Interviewer: How does a binder grip a surface where charged glutamates sit among small serines, alanines and exposed leucines? That is the problem at this site on a C_GCAxxG_C_C family protein from an Oscillospiraceae bacterium.

The target is: MSKRDIAMAFHSQGFNCAQSVFLAFCEDFGVSKDLAATLSLPFGGGMGQMRETCGALTGAFMVLGLANKQNEAPTPQEKALCYEKVRSLAESFQAENSSMLCRELLALAQENNEKKNCHELVGYTAELLEKFLKNN

The starting minibinder, 81 residues long, is: NAEEEEALRRFLAFHREFQAFKKRLREVVAQGGPGSAQLQQLLQEARNLERKYGRHPRRIALFQFKRELPEDQYQAFRRSQ

Predicted structure:
Amino acid sequence: MSKRDIAMAFHSQGFNCAQSVFLAFCEDFGVSKDLAATLSLPFGGGMGQMRETCGALTGAFMVLGLANKQNEAPTPQEKALCYEKVRSLAESFQAENSSMLCRELLALAQENNEKKNCHELVGYTAELLEKFLKNN
Amino acid sequence: NAEEEEALRRFLAFHREFQAFKKRLREVVAQGGPGSAQLQQLLQEARNLERKYGRHPRRIALFQFKRELPEDQYQAFRRSQ
């Protein structure tokens, strides 16, 4: 089963967008589903319903944190490498979706039947992240 | 409120123009590769979108060039900038 399918299945179970993406990857990095769902809960609704950064994308950022895990305080270079990956993933997301803001993505979904709703954004983001991790 | 509604209308207008820009970029790539004049025109379109909407479509467009152009063509483009 692809990461896309796994994330969308979690979303169908009632997990928010951030939880759904993070849960699809968490055990690959030794994080239990219970802990993953707990940590990611606040990031739904574009961070607590503020409609800022899309929850699917913040869930993906949490995965990037796990993929760049440090045992000690990161050096400036280690931080910069992680931040570059965050920017690159966000740029790919924005190139496809025109925005990374929840409020804008919701407005777009209402205006255009061909654009991704939240469920489809969860699937898209999990697929994007899976490919991103293989190439980075 | 009215400010939020106006911001969303501006975003939706940006989206439509950005989709048109992406379509033109894909057409240039599909025609067997871009000439430098065609890429410069597309970069100017991205600058115009940034000026009109205040968003950073130029950085996103440069990222799309990197992802859609064959590596040799992207490197030649970068050297020309």
């Amino acid at each position: 089963m692809s990461k896309r399918d796994i994330a969308m299945a979690f979303h169908s179970q009632g997990f928010n967008c951030a939880q759904s993406v993070f849960l699809a990857f968490c055990e690959d990095f030794g994080v239990s589903k219970d802990l993953a769902a707990t940590l990611s809960l606040p990031f739904g609704g574009g961070m607590g319903q503020m409609r800022e950064t899309c929850g699917a994308l913040t869930g993906a950022f949490m995965v990037l944190g796990l993929a760049n895990k440090q045992n000690e305080a990161p050096t400036p270079q280690e931080k910069a490498l992680c931040y570059e990956k965050v920017r690159s993933l966000a740029e790919s997301f924005q190139a496809e979706n025109s925005s990374m803001l929840c409020r804008e993505l919701l407005a777009l979904a209402q205006e255009n039947n061909e654009k991704k709703n939240c469920h489809e954004l969860v699937g898209y983001t999990a697929e994007l992240l899976e490919k991103f991790l293989k190439n980075n | 409120n009215a400010e939020e509604e106006e911001a969303l209308r501006r975003f939706l207008a940006f989206h439509r123009e950005f989709q048109a820009f992406k379509k033109r970029l894909r057409e240039v790539v599909a025609q067997g590769g871009p000439g430098s004049a065609q890429l410069q025109q597309l970069l100017q379109e991205a600058r115009n979108l940034e000026r009109k909407y205040g968003r950073h479509p130029r950085r996103i467009a440069l990222f799309q060039f990197k992802r859609e152009l064959p590596e040799d063509q992207y490197q030649a483009f970068r050297r020309s900038q």

Designer: It meets the target with helices 1 and 3. All structures and binding effects here are computed, not measured.

Interviewer: The first swap in the binder is F18H, on helix 1, where Phe18 rests against the target's Ala95 and Ser98. Is it likely to compromise the hold?

Designer: Yes, the predicted hold is far weaker. His18 keeps Ser98 but loses Ala95, and binder Leu8 leaves target Ala107. A smaller, more polar ring probably covers this patch less well.

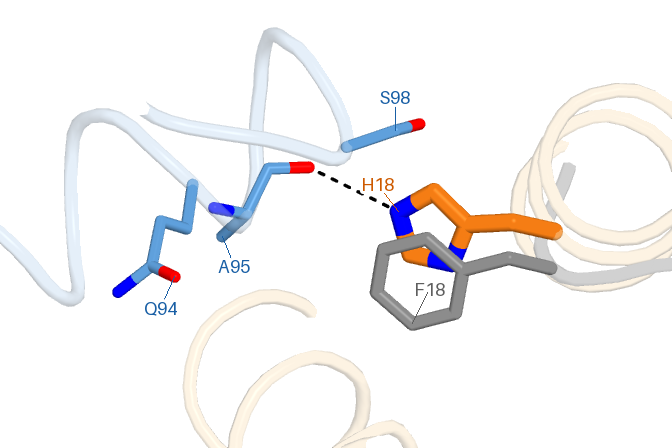
F18H is shown with the old side chain gray, the new one orange, and target Gln94, Ala95 and Ser98 blue. Throughout, dashed lines are the polar contacts of just the one model drawn; the text follows the consensus of the predictions, so the two can differ.

Interviewer: I only have budget for predicted improvements. Does L12F with Q64E and R67H qualify?

Designer: Leu12 touches target Leu108 and Glu111. On helix 3, Gln64 hydrogen-bonds to the backbone of target Ala95, while Arg67 has no steady partner. The mutant doesn't qualify; predicted binding falls sharply. No reliable bound arrangement emerges, so I can't assign blame.

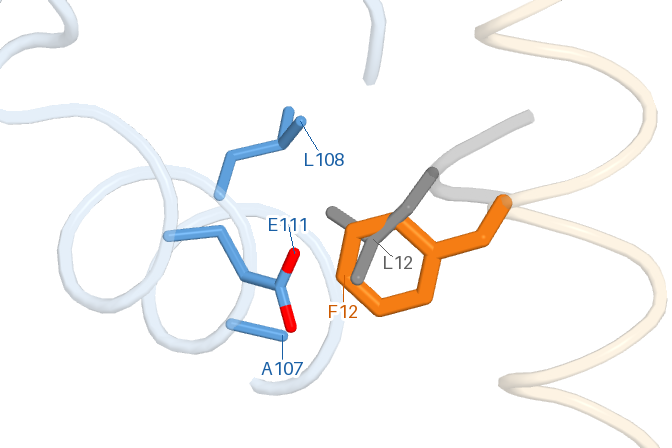
L12F is shown beside target Ala107, Leu108 and Glu111.

Interviewer: True or false: L8A, L12R and K22R together boost predicted affinity.

Designer: Leu8 lies against target Glu104 and Ala107, Leu12 against Leu108 and Glu111, and Lys22 hydrogen-bonds to the target backbone at Ala95 and Glu96. False; computed affinity stays about level. Ala8 only grazes Ala107, but Arg12 bonds to that residue's backbone, Arg22 forms a salt bridge with Glu96, and binder Gln19 gains hydrogen bonds. Polar gains may offset lost packing.

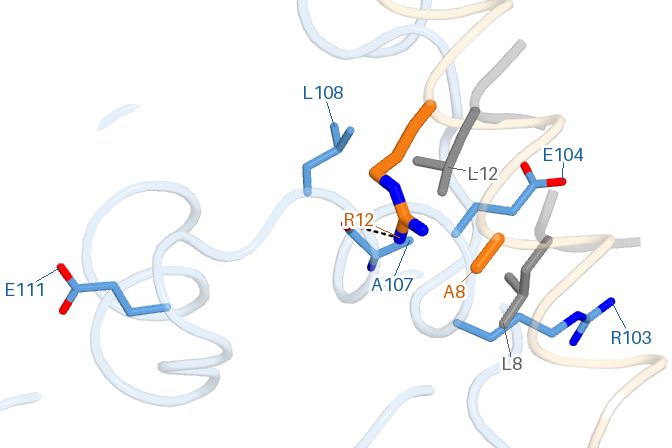
L12R and L8A appear with target Glu104, Ala107, Leu108 and Glu111.

Interviewer: Binder His15 hydrogen-bonds to target Ser98 and touches Leu108, Ile60 meets target Gln94 and Ala95, and Arg67 is free. Would H15I, I60H and R67Q likely loosen the hold?

Designer: Yes, severely, and no convincing complex is predicted. Isoleucine can't make histidine's side-chain hydrogen bond, which may matter, but that swap isn't tested alone.

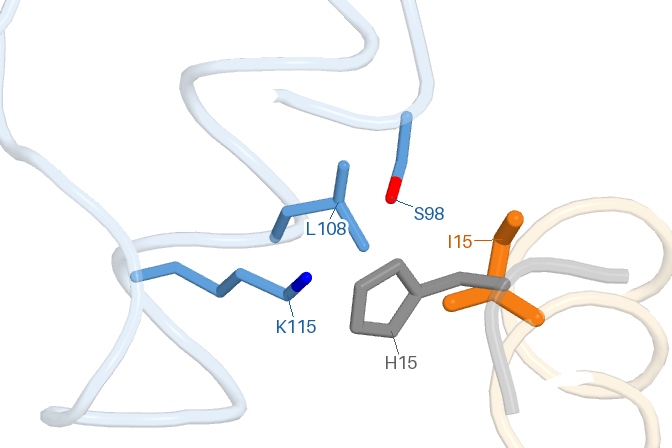
H15I is shown with target Ser98, Leu108 and Lys115.

Interviewer: Does R67K alone, replacing that unpartnered arginine, earn a place in my budget?

Designer: It doesn't; predicted binding is flat. Lys67 finds no steady partner either, which may be why, though binder Phe63 picks up target Ala95. The starting design remains the current lead.

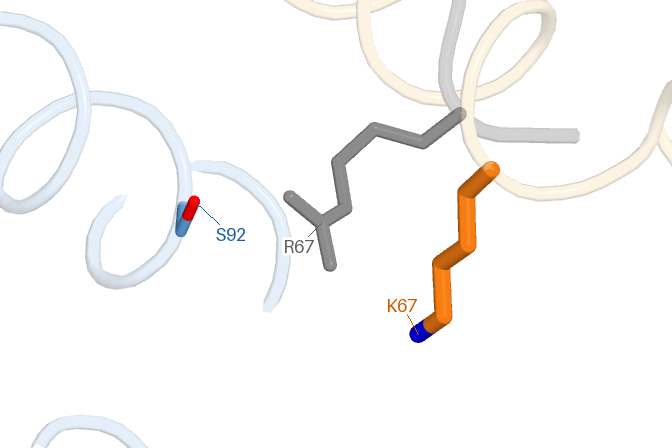
R67K is shown with target Ser92.

Interviewer: Neither Gln41 on helix 2 nor His56 on helix 3 steadily contacts the target. True or false: Q41E with H56R raises expected affinity.

Designer: True, predicted affinity rises, and this becomes the current lead. Arg56 forms a salt bridge with target Glu104, while binder Arg55 gives up its own. Binder Ile60 and Phe63 lose target Ala95 and Ser92, respectively. Position 56 may present the positive charge better, though Q41E could contribute.

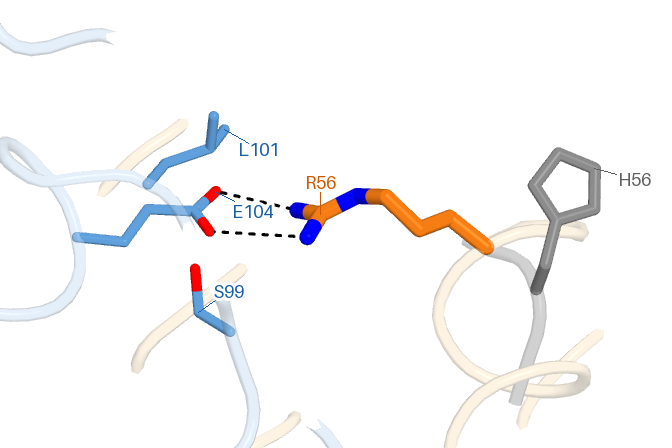
H56R appears beside target Ser99, Leu101 and Glu104.

Interviewer: Would F11L, F14Y and F63L likely compromise that lead's hold?

Designer: Phe11 nestles against target Ser98, Ser99, Glu104 and Leu108, Phe14 brushes Ser98, and Phe63 lies on target Glu91 and Gln94. Yes, the modelled hold is far weaker, with no dependable placement of the binder. Losing two aromatic rings plausibly removes needed packing, but the effects can't be separated.

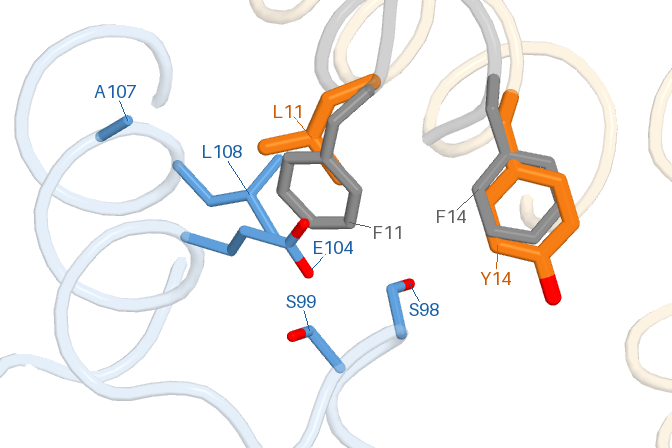
F11L and F14Y are shown with target Ser98, Ser99, Glu104 and Leu108.

Interviewer: Arg26, on helix 1, has no lasting target contact. Does R26H qualify for my budget?

Designer: No, computed binding is about the same. His26 makes no steady contact either, so the position seems peripheral. Arg26 stays.

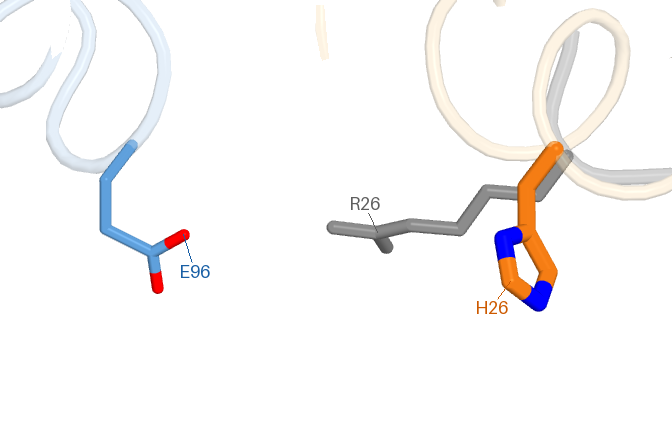
R26H is shown with target Glu96.

Interviewer: True or false: R67K, now made on the current lead, boosts predicted affinity.

Designer: Here Arg67 leans on target Glu96 and forms a salt bridge with it. False; predicted affinity drops. Lys67 scarcely reaches Glu96, although binder Arg16 gains a bridge to target Glu111. The same swap probably costs more now because the arginine has a partner to lose.

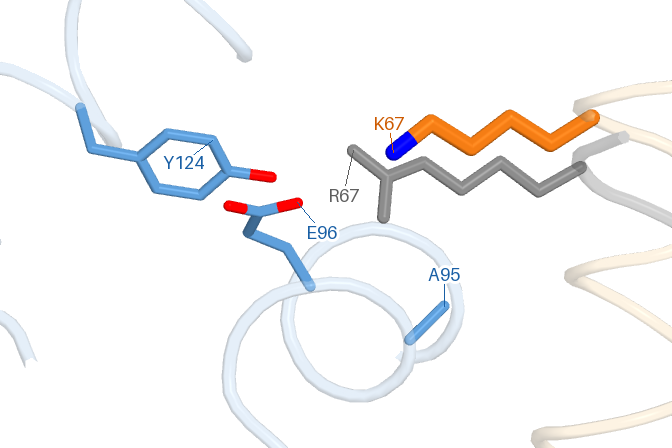
R67K appears with target Ala95, Glu96 and Tyr124.

Interviewer: In this lead, Gln64 only skims target Ala95. Is Q64A likely to weaken the hold?

Designer: Unlikely; the predicted hold tightens, and the swap is carried forward. Ala64 also just skims Ala95, and the bridge from binder Arg16 to target Glu111 appears again. Trimming an underused polar side chain may lower the cost of shedding water, but the local contacts don't explain the gain.

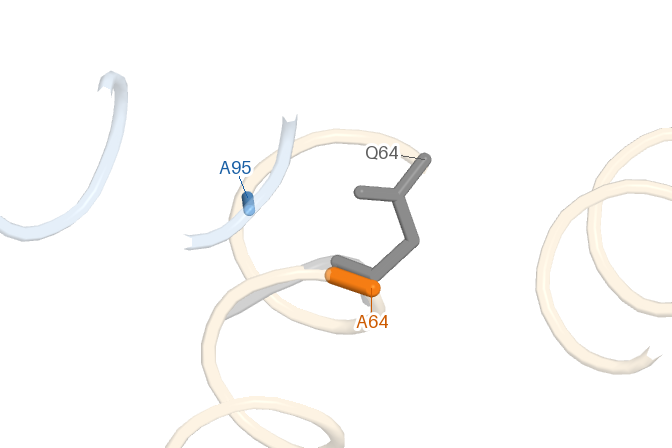
Q64A is shown beside target Ala95.

Interviewer: Does the mutant with L12R, H15N and R67N make my budget?

Designer: Leu12 now covers target Ala107, Leu108 and Glu111. His15 bonds to target Ser98 and presses on it and Leu108, while Arg67 touches target Ala95 and pairs with Glu96. It doesn't qualify; expected binding goes down. Arg12 bridges to Glu111 but leaves the nonpolar pair, Asn15 keeps the hydrogen bond with less packing, and Asn67 loses Glu96. Bridges from binder Arg16 to target Glu111 and binder Lys66 to target Glu91 also go. The new charge pair apparently can't repay all that.

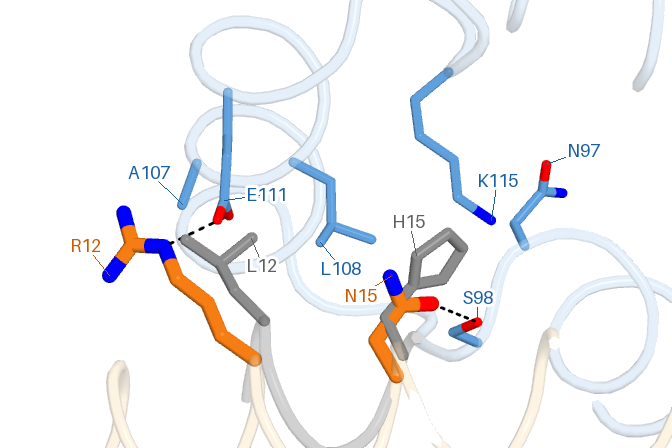
L12R and H15N appear with target Ser98, Ala107, Leu108 and Glu111.

Interviewer: Phe11 still sits against target Ser98, Ser99, Glu104 and Leu108. True or false: F11Y improves modelled affinity.

Designer: False; modelled affinity falls steeply. Tyr11 gains a hydrogen bond to Ser98 but loses Leu108, and binder His15 stops packing against Ser98. The hydroxyl probably shifts the ring out of a snug fit, so an added hydrogen bond needn't be a net gain.

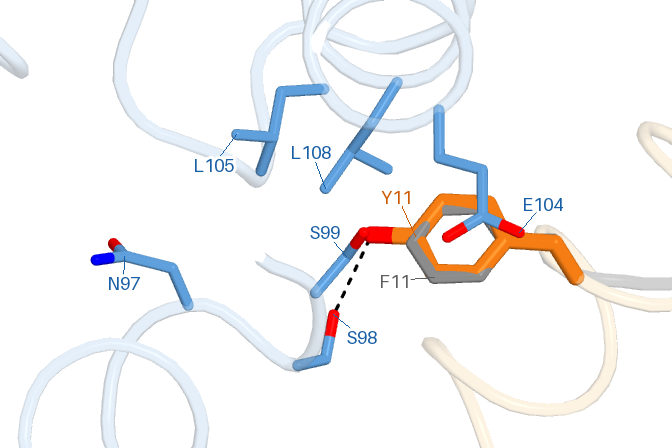
F11Y is shown with target Ser98, Ser99, Glu104 and Leu108.

Interviewer: Would F63N, replacing the ring that lies on target Glu91 and Gln94, likely compromise the hold?

Designer: Yes, the predicted hold weakens. Asn63 keeps only Glu91. Binder Ile60 loses target Ser98, and Arg67 trades its Glu96 bridge for a hydrogen bond to target Ser92. The ring may steady helix 3 by covering the carbon stretches of polar side chains.

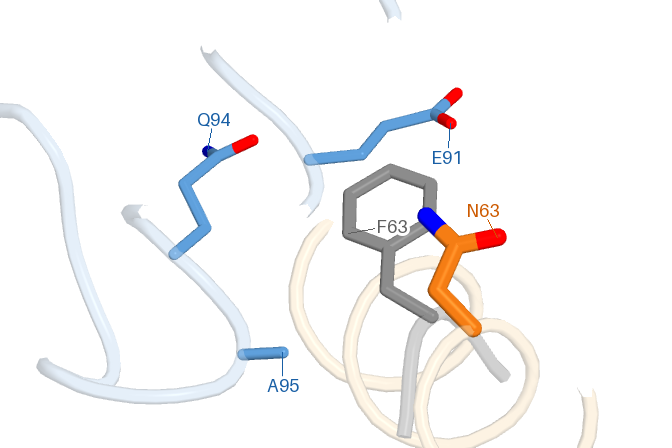
F63N appears beside target Glu91, Gln94 and Ala95.

Interviewer: Leu12 contacts target Ala107, Leu108 and Glu111, and Arg56 pairs with target Glu104. Is L12F with R56Y worth funding?

Designer: No, computed binding drops a long way. Phe12 keeps the same neighbours, but Tyr56 loses the salt bridge and only brushes the target. Helix 3 sheds other packing, and binder Arg59 comes near target Arg87, a like charge. I suspect the lost bridge, though L12F also appears in an earlier, much poorer mutant.

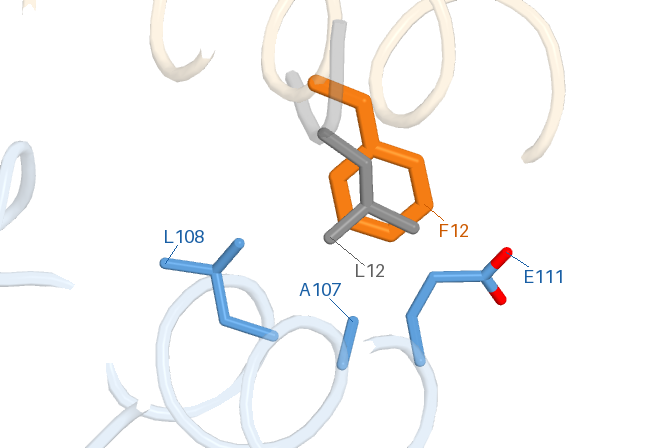
L12F is shown with target Ala107, Leu108 and Glu111.

Interviewer: True or false: F11L, K22R and I60V lift predicted affinity.

Designer: Phe11 spans target Ser98, Ser99, Glu104 and Leu108, Lys22 bonds to the target backbone at Ala95 and Glu96, and Ile60 touches target Gln94 and Ser98. False; predicted affinity plunges, leaving no trustworthy complex. Both mutants containing F11L end this way, which points toward that swap without isolating it.

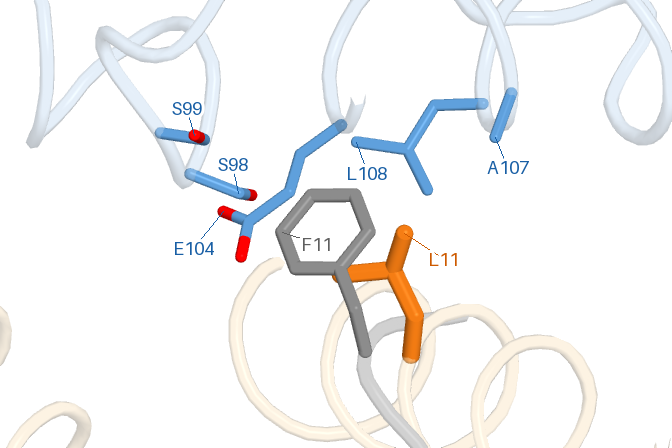
F11L appears with target Ser98, Ser99, Glu104 and Leu108.

Interviewer: Phe14 makes only glancing contact with target Ser98. Would F14W likely loosen the hold?

Designer: Yes, the modelled hold loosens. Trp14 does settle against Ser98, but binder Ile60 loses that residue and Leu8 loses target Ala107. The larger ring may push its neighbours out of place.

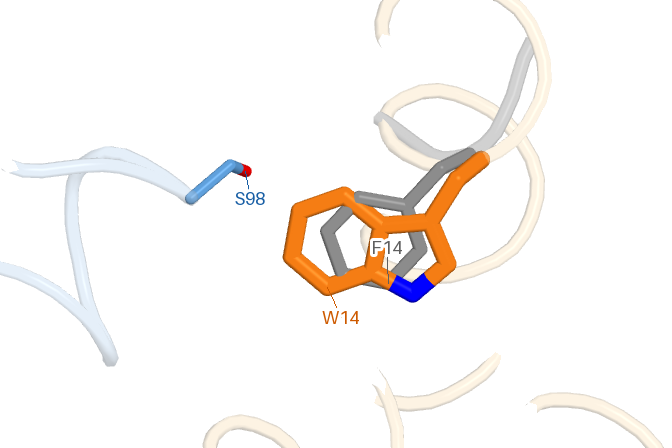
F14W is shown beside target Ser98.

Interviewer: Gln19 lightly touches target Glu96 and Ser98, while Ala46 on helix 2 and Glu68 on helix 3 lack steady target contacts. Does Q19V with A46V and E68D qualify for my budget?

Designer: It qualifies; predicted binding goes up, making this the current lead. None of the new side chains steadily touches the target, so the contacts don't explain why.

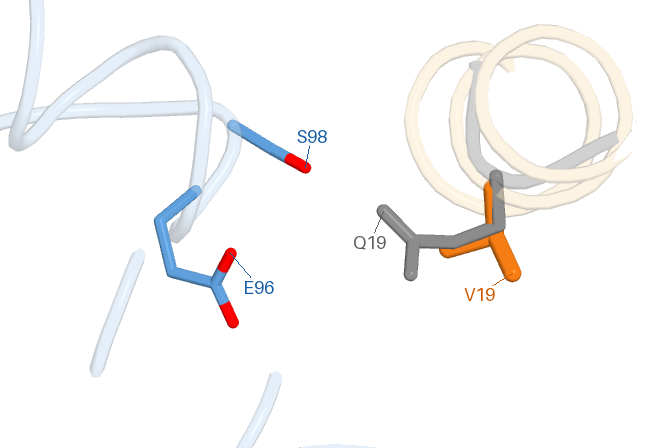
Q19V is shown with target Glu96 and Ser98.

Interviewer: Which design comes out best overall?

Designer: That one, carrying Q19V, Q41E, A46V, H56R, Q64A and E68D. It is predicted to bind far better than the start, with a confidently modelled interface.

Its sequence is: NAEEEEALRRFLAFHREFVAFKKRLREVVAQGGPGSAQLQELLQEVRNLERKYGRRPRRIALFAFKRDLPEDQYQAFRRSQ

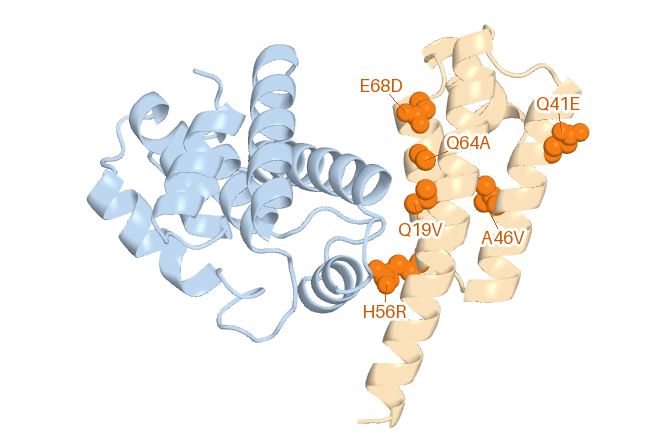
The final complex shows the target in pale blue and the binder in pale orange, with side chains that differ from the start as orange spheres.

Interviewer: So what does this target want from a binder?

Designer: The predictions favor close packing around target Ser98, flanked by positive charges. On helix 1, that means phenylalanine at 11 against target Ser98, Ser99 and Glu104, and at 18 against Ala95 and Ser98. Leu8 and Leu12 cover the area around target Ala107, while His15 and Lys22 supply hydrogen bonds, though these four change only in combined mutants.

On helix 3, they favor nonpolar Ile60 and Phe63 beside target Gln94, and a small alanine at 64. Binder Arg56, Lys66 and Arg67 meet target Glu104, Glu91 and Glu96, respectively, with arginine preferred over lysine at 67 once that bridge exists.

They argue against more polar replacements for the binder's rings at 11, 18 and 63, extra bulk at 14, and giving up established packing or salt bridges for a new polar contact.